# One nanobody, one TIM-barrel protein, one replacement at a time

What stands out on this part of the target? An arginine in a loop, with a second arginine, several acidic residues and an exposed tryptophan around it. The target is a xylose isomerase-like TIM barrel domain-containing protein from Actinomycetes, and the binder is a nanobody.

How far can the answers below be trusted? No binding has been measured here: every structure and every outcome is computed, so all effects are predictions.

Which sequences are involved? Both are numbered straight along the chain, not by an antibody scheme.

Target sequence: MADPPAAPRWERAFSTLGCPEADVHEVARLARTHGCTGVELRCAPPEGLLTPHSPPAERATVKAHLASAGVRALWLASYVRVADDTIEDAECLARLDALLHLAADIGALGVRVFPGAPRPGAAADERAARRLRAAADRAAEAGTCLLLETHDSHPRATDVARVLDAVGHPAVGAVWDVLHTWRAGESPEESAGTLAPWLHHVQIKDVASRGDLRPRLPGTGAVPLTALPAALTAVGYRGWLCLEWEKRWFPEAPALSEALRYAAL

Starting nanobody: QVQLQESGGGLVQAGGSLRLSCAASAAISDIDRMGWYRQAPGKERAAAAAAYSDGFTFAADSVKGRFTISRDNAKNTVYLQMNSLKPEDTAVYYCAAVSPEDPNLYYWGQGTQVTVSS

Computed backbone of the complex, before any changes:
Amino acid sequence: MADPPAAPRWERAFSTLGCPEADVHEVARLARTHGCTGVELRCAPPEGLLTPHSPPAERATVKAHLASAGVRALWLASYVRVADDTIEDAECLARLDALLHLAADIGALGVRVFPGAPRPGAAADERAARRLRAAADRAAEAGTCLLLETHDSHPRATDVARVLDAVGHPAVGAVWDVLHTWRAGESPEESAGTLAPWLHHVQIKDVASRGDLRPRLPGTGAVPLTALPAALTAVGYRGWLCLEWEKRWFPEAPALSEALRYAAL
Amino acid sequence: QVQLQESGGGLVQAGGSLRLSCAASAAISDIDRMGWYRQAPGKERAAAAAAYSDGFTFAADSVKGRFTISRDNAKNTVYLQMNSLKPEDTAVYYCAAVSPEDPNLYYWGQGTQVTVSS
């Protein structure tokens, strides 16, 4: 007699990047079908469910549909680049303010941002920390958080940790994008340990090699996903594991529903 | 690589209007930020307006209320509507787009001259 499947150790989530044409009903059905309790929302028309311009009635409708399916909007997956010196502070902060209001209106945990420094270095780190600190009280007052993701100019956990240590605010934390720290030469154990003081969210995906960003079904590529449970257990992480299936950027990839079958750890 | 082509510049009297266009060689729906920068004679290049993939727009204080940026994804084009033009708006206007492949990289157009006479 086979034992029942073990309960997952972490809640499961996915990004709407994996289902760019889905409306809120299809997002909810995908989540229910695959046992996902959270979603990262991409906020861009025509594929986004919501944008900073969405009227209050649409915000309420999306929130209610997700809630009725037992799904929470976790993070607004924004493309804000907090370390970008081609963008003035006022421009960056105005965009963050609009996104934080949207996150609060839909009961999301907050907003994810990228580093995005065209010229990495100490000045870029100071810029990111300054901008995150300037927005941090607004995030806290809204009952939300701002998360800096290991990505682009700051792909290592040590890069993100350096910025977050300088910010020093409880409403500002990290998204660990496992692909990017691994591509930058960190082990899952190293990255988890470094990010532990700030770790709010973990994104998983798989690829054939460090130089190839084409998505592979989780477990069929080279990303050391099998090491992830031990690394997360060691630091006491209790949050979501979020599949970032990049169907939006790679339309020939298999459907999100297929990729989600491979994403259970 | 994205190529950007500006058009719509020219000579206009103070109080007049112009509409600049920036045509992109790739789908702008894949580009998070497109913006207009301007460089007046003897000045450093400065941001005038920006439009984001999520629909958010921004205008610098010096042009707020007079300049409006918009994106037309179907035409792969970004527009800058410039109203109530002043002589101090005289500048070369550049379109810029963040690379969808490398967020550390911006693509720039060649620029289009706007001259506002008194």

Where does the nanobody sit at the start? The loop arginine is the target's R81, and the binder's D32, in CDR1, forms a modelled salt bridge with it and with the target's R95. CDR2 lies along the helix residues A90, E91 and A94, and CDR3 reaches the loops around D84, P118 and D152. This design is the first parent; a variant becomes the new parent only if it is predicted to be better.

## F58L + Y106W

What if F58 in CDR2 becomes leucine while Y106 in CDR3 becomes tryptophan? The variant is far less likely to bind, by the model, and the parent stays. In the parent, F58 packs on the target's A90, E91 and A94, while Y106 packs on and hydrogen-bonds to D84 and T86. The model finds no placement it trusts for the variant, so its new contacts can't be read. Both replacements give up a side chain that fits, and this pair can't say which matters more.

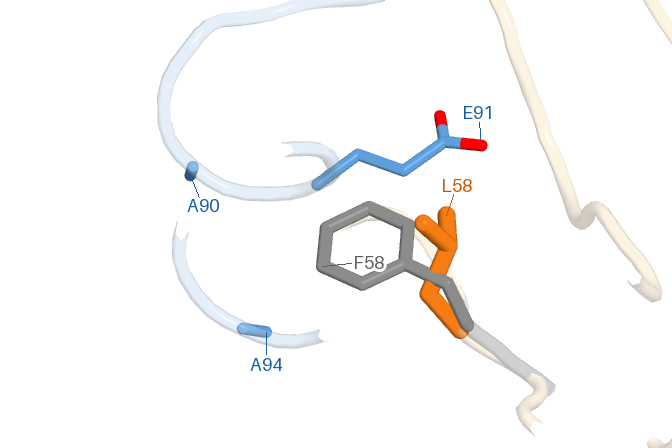
F58L, with the variant laid onto the earlier design's pose, near the target's A90, E91 and A94; old side chain gray, new one orange, target residues blue. Only one of the repeated predictions is pictured each time, with dashes for its possible hydrogen bonds; the text counts only contacts that most of the models share.

## Y106F

What if Y106 loses only its hydroxyl? This variant comes out behind in the prediction, so the parent is kept. The tyrosine's hydrogen bonds to the target's D84 and T86 disappear; F106 packs on D84 and P118 instead. Elsewhere, S53 gains packing on P45 and E101 on W249, while Y52 loses packing on E91 and D54 on P52. The likely reason is polarity: phenylalanine keeps the ring but can't replace the lost hydrogen bonds.

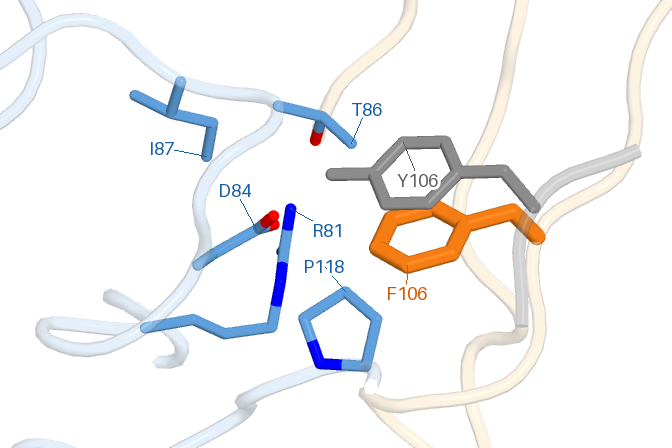
Y106F beside the target's R81, D84, T86, I87 and P118.

## R33Y

What if R33, a positive residue in CDR1, becomes tyrosine? A predicted gain follows, and this variant is the new parent. R33 packs on the target's I87 and forms a salt bridge with E91. Y33 gives up that charge pair but still packs on I87, and adds R81. In CDR3, P100 and E101 now pack on W249, and P103 on R81. Perhaps the aromatic ring's packing, with these added contacts, makes up for the lost charge.

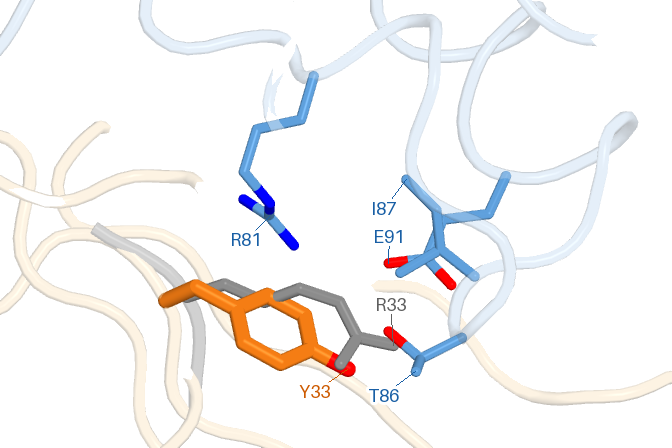
R33Y beside the target's R81, T86, I87 and E91.

## P103Y + N104G

What if two neighbors in CDR3 change together, P103 to tyrosine and N104 to glycine? By the score, the variant is greatly inferior, and the Y33 parent remains. There, P103 packs on the target's R81, F114, H151 and D152, and N104 on G116, A117, D152 and S153. The variant's placement is too uncertain to show what replaces them. Glycine has no side chain to offer, which may contribute, but the two effects can't be separated.

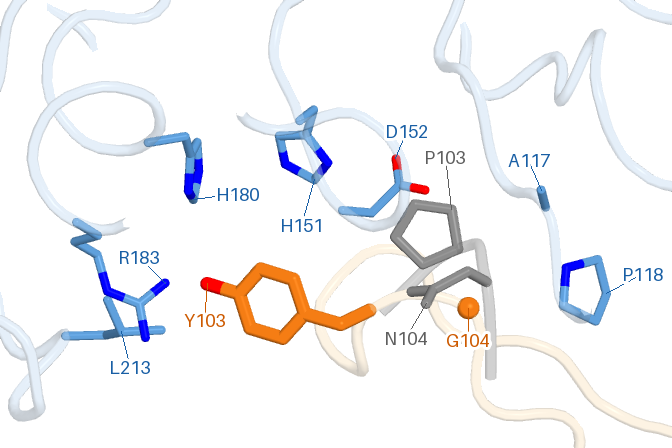
P103Y and N104G, with the variant laid onto the earlier design's pose, near the target's A117, P118, H151, D152, H180, R183 and L213.

## Y52I + F58I

What if two aromatic residues of CDR2, Y52 and F58, both become isoleucine? A large predicted loss results, and the parent is unchanged. Y52 normally hydrogen-bonds to the target's E91 and packs on E91 and R95; F58 packs on A90 and E91. With isoleucine at both positions, no reliable pose emerges. Isoleucine is greasy but not aromatic, and it can't supply Y52's side-chain hydrogen bond, a plausible part of the problem. How the loss divides between the positions stays open.

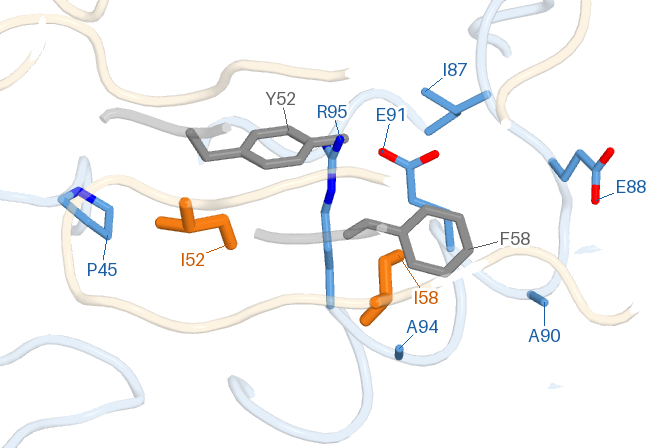
F58I and Y52I near the target's P45, I87, E88, A90, E91, A94 and R95.

## Y52K

What if Y52 alone changes, to lysine? The variant falls far behind in the prediction, and the parent stands. The tyrosine's hydrogen bond to the target's E91 and its packing on E91 and R95 are again at stake, and the model again gives no dependable view of the replacement. Lysine could in principle attract E91, but it also brings a positive charge toward R95 and lacks an aromatic ring. Either could explain the loss, which here belongs to position 52 alone.

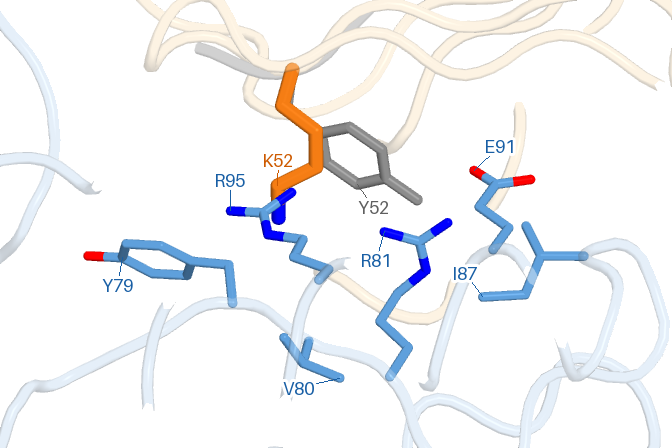
Y52K, with the variant laid onto the earlier design's pose, near the target's Y79, V80, R81, I87, E91 and R95.

## Y33R + D102F

What if Y33 returns to arginine while D102, in CDR3, becomes phenylalanine? This variant is superior by the score and becomes the new parent. R33 regains its salt bridge with the target's E91 and still packs on I87, though it sits close to R81, which has the same charge. Position 102 has no steady target contact before or after. Y37, in the framework, gains a hydrogen bond to T86, while N104 loses packing on S153 and Y106 a hydrogen bond to R81. The contacts don't settle which replacement brings the gain.

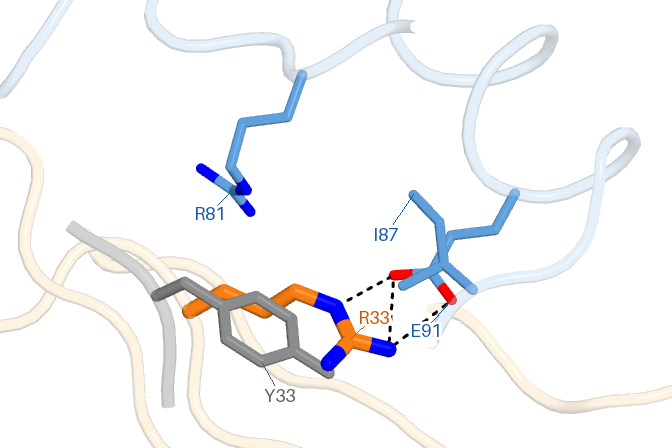
Y33R beside the target's R81, I87 and E91.

## P103L + N104Y

What if the same CDR3 neighbors both take larger side chains, leucine at 103 and tyrosine at 104? The variant is less likely to bind, by the model, so the parent with R33 and F102 continues. L103 makes only faint contact with the target's H151 and D152, losing R81 and F114. Y104 packs on D152 but no longer on G116 or A117. Y106 gains a hydrogen bond to R81, and Y37 loses one to T86. Extra size seems not to bring extra contact here, though the pair hides each residue's share.

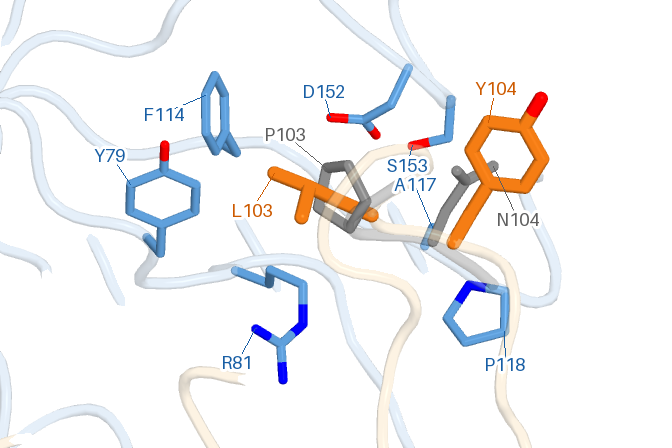
P103L and N104Y near the target's Y79, R81, F114, A117, P118, D152 and S153.

## D32E

What if D32 in CDR1 becomes glutamate, one carbon longer but equally negative? The variant is level with the parent in the prediction, and the parent is retained. D32 forms a salt bridge with the target's R81; E32 keeps it, adds one with R95 and packs on Y79. D30 gains packing on R248, while R33 loses its packing on I87. Keeping the negative charge probably explains why so little changes.

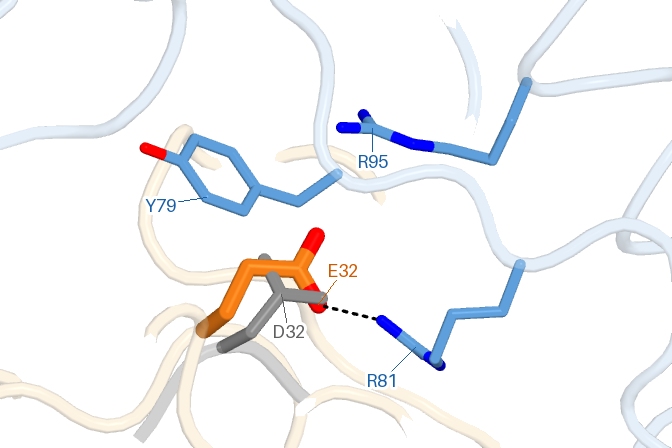
D32E beside the target's Y79, R81 and R95.

## D32N + P103A

What if D32 becomes neutral asparagine and P103 shrinks to alanine? This is expected to hurt badly, and the parent holds its place. N32 packs on the target's Y79 but loses the salt bridge with R81. A103 keeps packing on D152 and makes a hydrogen bond to R81 through its own backbone, but loses F114 and H151. Y37 also loses its hydrogen bond to T86. Asparagine has no charge to pair with R81, a likely factor, though alanine may share the blame.

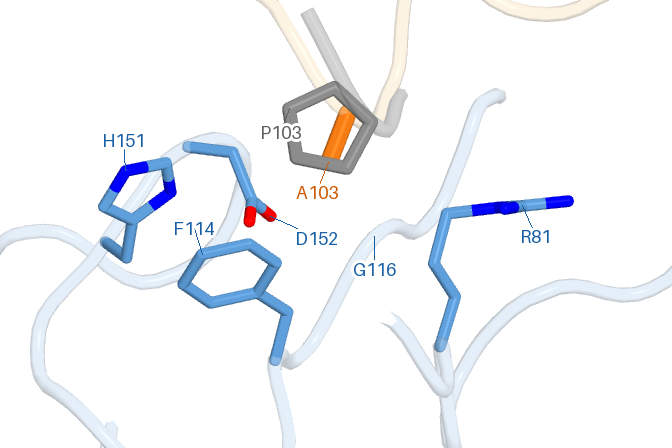
P103A beside the target's R81, F114, G116, H151 and D152.

## D32S + F58Y

What if D32 becomes serine and F58 gains a hydroxyl as tyrosine? The result is a predicted loss, and the parent goes on. S32 only grazes the target's Y79 and has no salt bridge with R81. Y58 gains a hydrogen bond to E88 and still packs on A90 and E91, but not on A94. E101 loses its packing on W249. The missing charge at 32 is a reasonable suspect; whether Y58 helps or harms is hidden by the pairing.

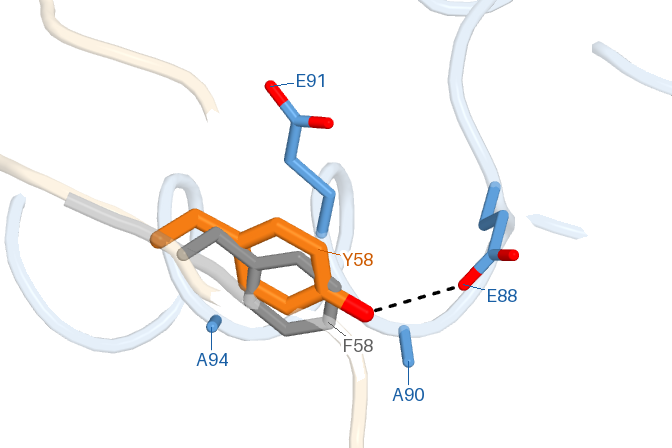
F58Y beside the target's E88, A90, E91 and A94.

## N104S

What if N104 becomes serine, smaller but still polar? Nothing much separates the two designs in the prediction, and the parent is kept. N104 packs on the target's G116, A117 and D152. S104 gives up that packing but hydrogen-bonds to D152 and to the backbone of S153. The new polar contacts may roughly balance the lost packing.

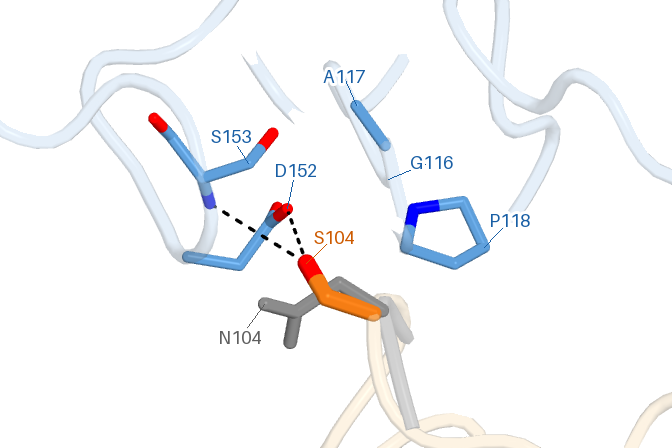
N104S beside the target's G116, A117, P118, D152 and S153.

## N104W

What if the same position takes tryptophan, the largest side chain? The variant comes out behind by the score, leaving the parent in place. W104 still packs on the target's D152 but loses G116 and A117, and Y37 loses its hydrogen bond to T86. The big ring may simply be too bulky to settle against those small residues.

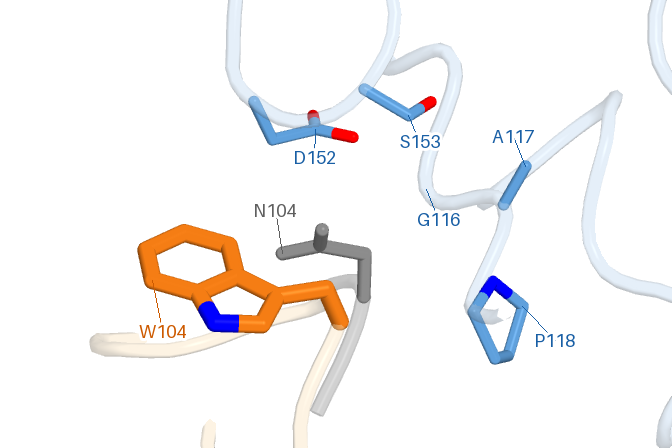
N104W beside the target's G116, A117, P118, D152 and S153.

## F58A

What if F58 is cut back to alanine, with nothing else altered? The variant is expected to bind less well, and the parent remains. F58 packs on the target's A90, E91 and A94; A58 reaches only E91. In CDR3, P100 also loses its packing on Y79. Alanine is probably too small to cover the helix surface that the phenylalanine covers.

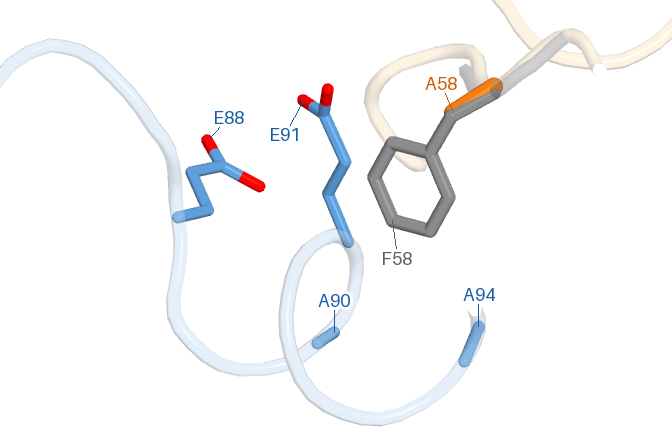
F58A beside the target's E88, A90, E91 and A94.

## P103S + Y106W

What if P103 becomes serine and Y106 tryptophan? The model predicts a large loss, and the parent is not replaced. S103 has no lasting target contact, where P103 packs on R81, F114, H151 and D152. W106 keeps a hydrogen bond to D84 but not the one to T86, and trades packing on P118 for I87. F102 gains packing on L213 and F250, and N104 a hydrogen bond to R81, but D32 loses its salt bridge with R81 and Y37 its hydrogen bond to T86. R33 is no longer crowded by R81. The new contacts seem not to repay the lost ones, and neither replacement can be singled out.

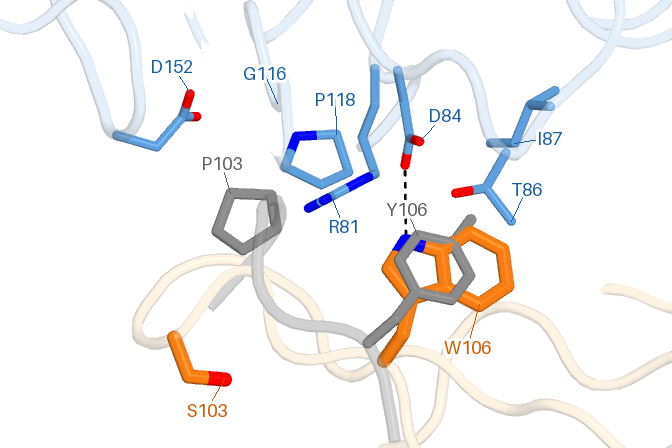
Y106W and P103S near the target's R81, D84, T86, I87, G116, P118 and D152.

## D54L + F56Y

What if, in CDR2, D54 becomes leucine and F56 tyrosine? The variant is much less likely to bind, by the model, and the parent stands. D54 forms a salt bridge with the target's R95 and packs on P45 and T51; F56 packs on A94 and R95. No believable pose shows what the new side chains do. Leucine can't form a salt bridge with R95, which may matter, but the role of F56Y is unknown.

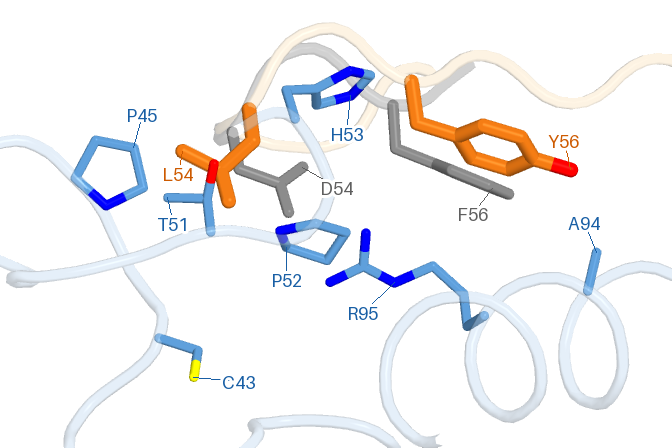
D54L and F56Y, with the variant laid onto the earlier design's pose, near the target's C43, P45, T51, P52, H53, A94 and R95.

## The overall best

Which design finishes ahead? It is the Y33R + D102F variant, the parent ever since it appeared, and it is far superior to the starting design by the score. Because position 33 is arginine again, the two sequences differ only by D102F. That comparison credits the whole predicted gain over the start to F102, yet the residue has no steady target contact, so the contacts don't explain it.

Final nanobody: QVQLQESGGGLVQAGGSLRLSCAASAAISDIDRMGWYRQAPGKERAAAAAAYSDGFTFAADSVKGRFTISRDNAKNTVYLQMNSLKPEDTAVYYCAAVSPEFPNLYYWGQGTQVTVSS

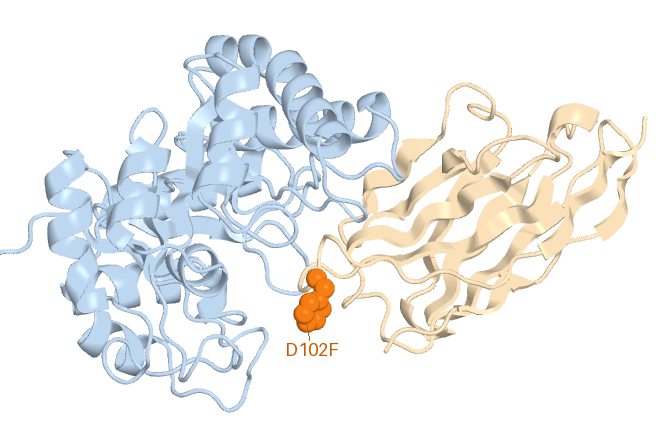
The whole final complex, with the target pale blue, the binder pale orange and the side chains that differ from the start shown as orange spheres.

## What this target wants from a binder

Which positions carry the interface? The predictions favor tyrosine at 106, where losing the hydroxyl alone costs, and tyrosine at 52, where lysine alone costs heavily. They favor phenylalanine at 58 over alanine; leucine, isoleucine and tyrosine there appear only in losing pairs.

Where does charge belong? A negative side chain at 32 suits the target's R81: aspartate and glutamate score alike, while asparagine and serine fall behind, each alongside a second change. D54 probably serves R95 similarly, on the evidence of one pair.

What suits CDR3? Asparagine or serine at 104 is favored over tryptophan. Proline at 103 looks worth keeping, though its replacements were only tried in pairs. Phenylalanine at 102 is favored over aspartate, for reasons unseen.

What about position 33? It is less clear: tyrosine beats arginine when 102 is aspartate, but tyrosine with F102 is untested.

What should be avoided? The predictions advise against uncharged residues facing R81, a lysine at 52 near R95, and bulky side chains at 104 against G116 and A117.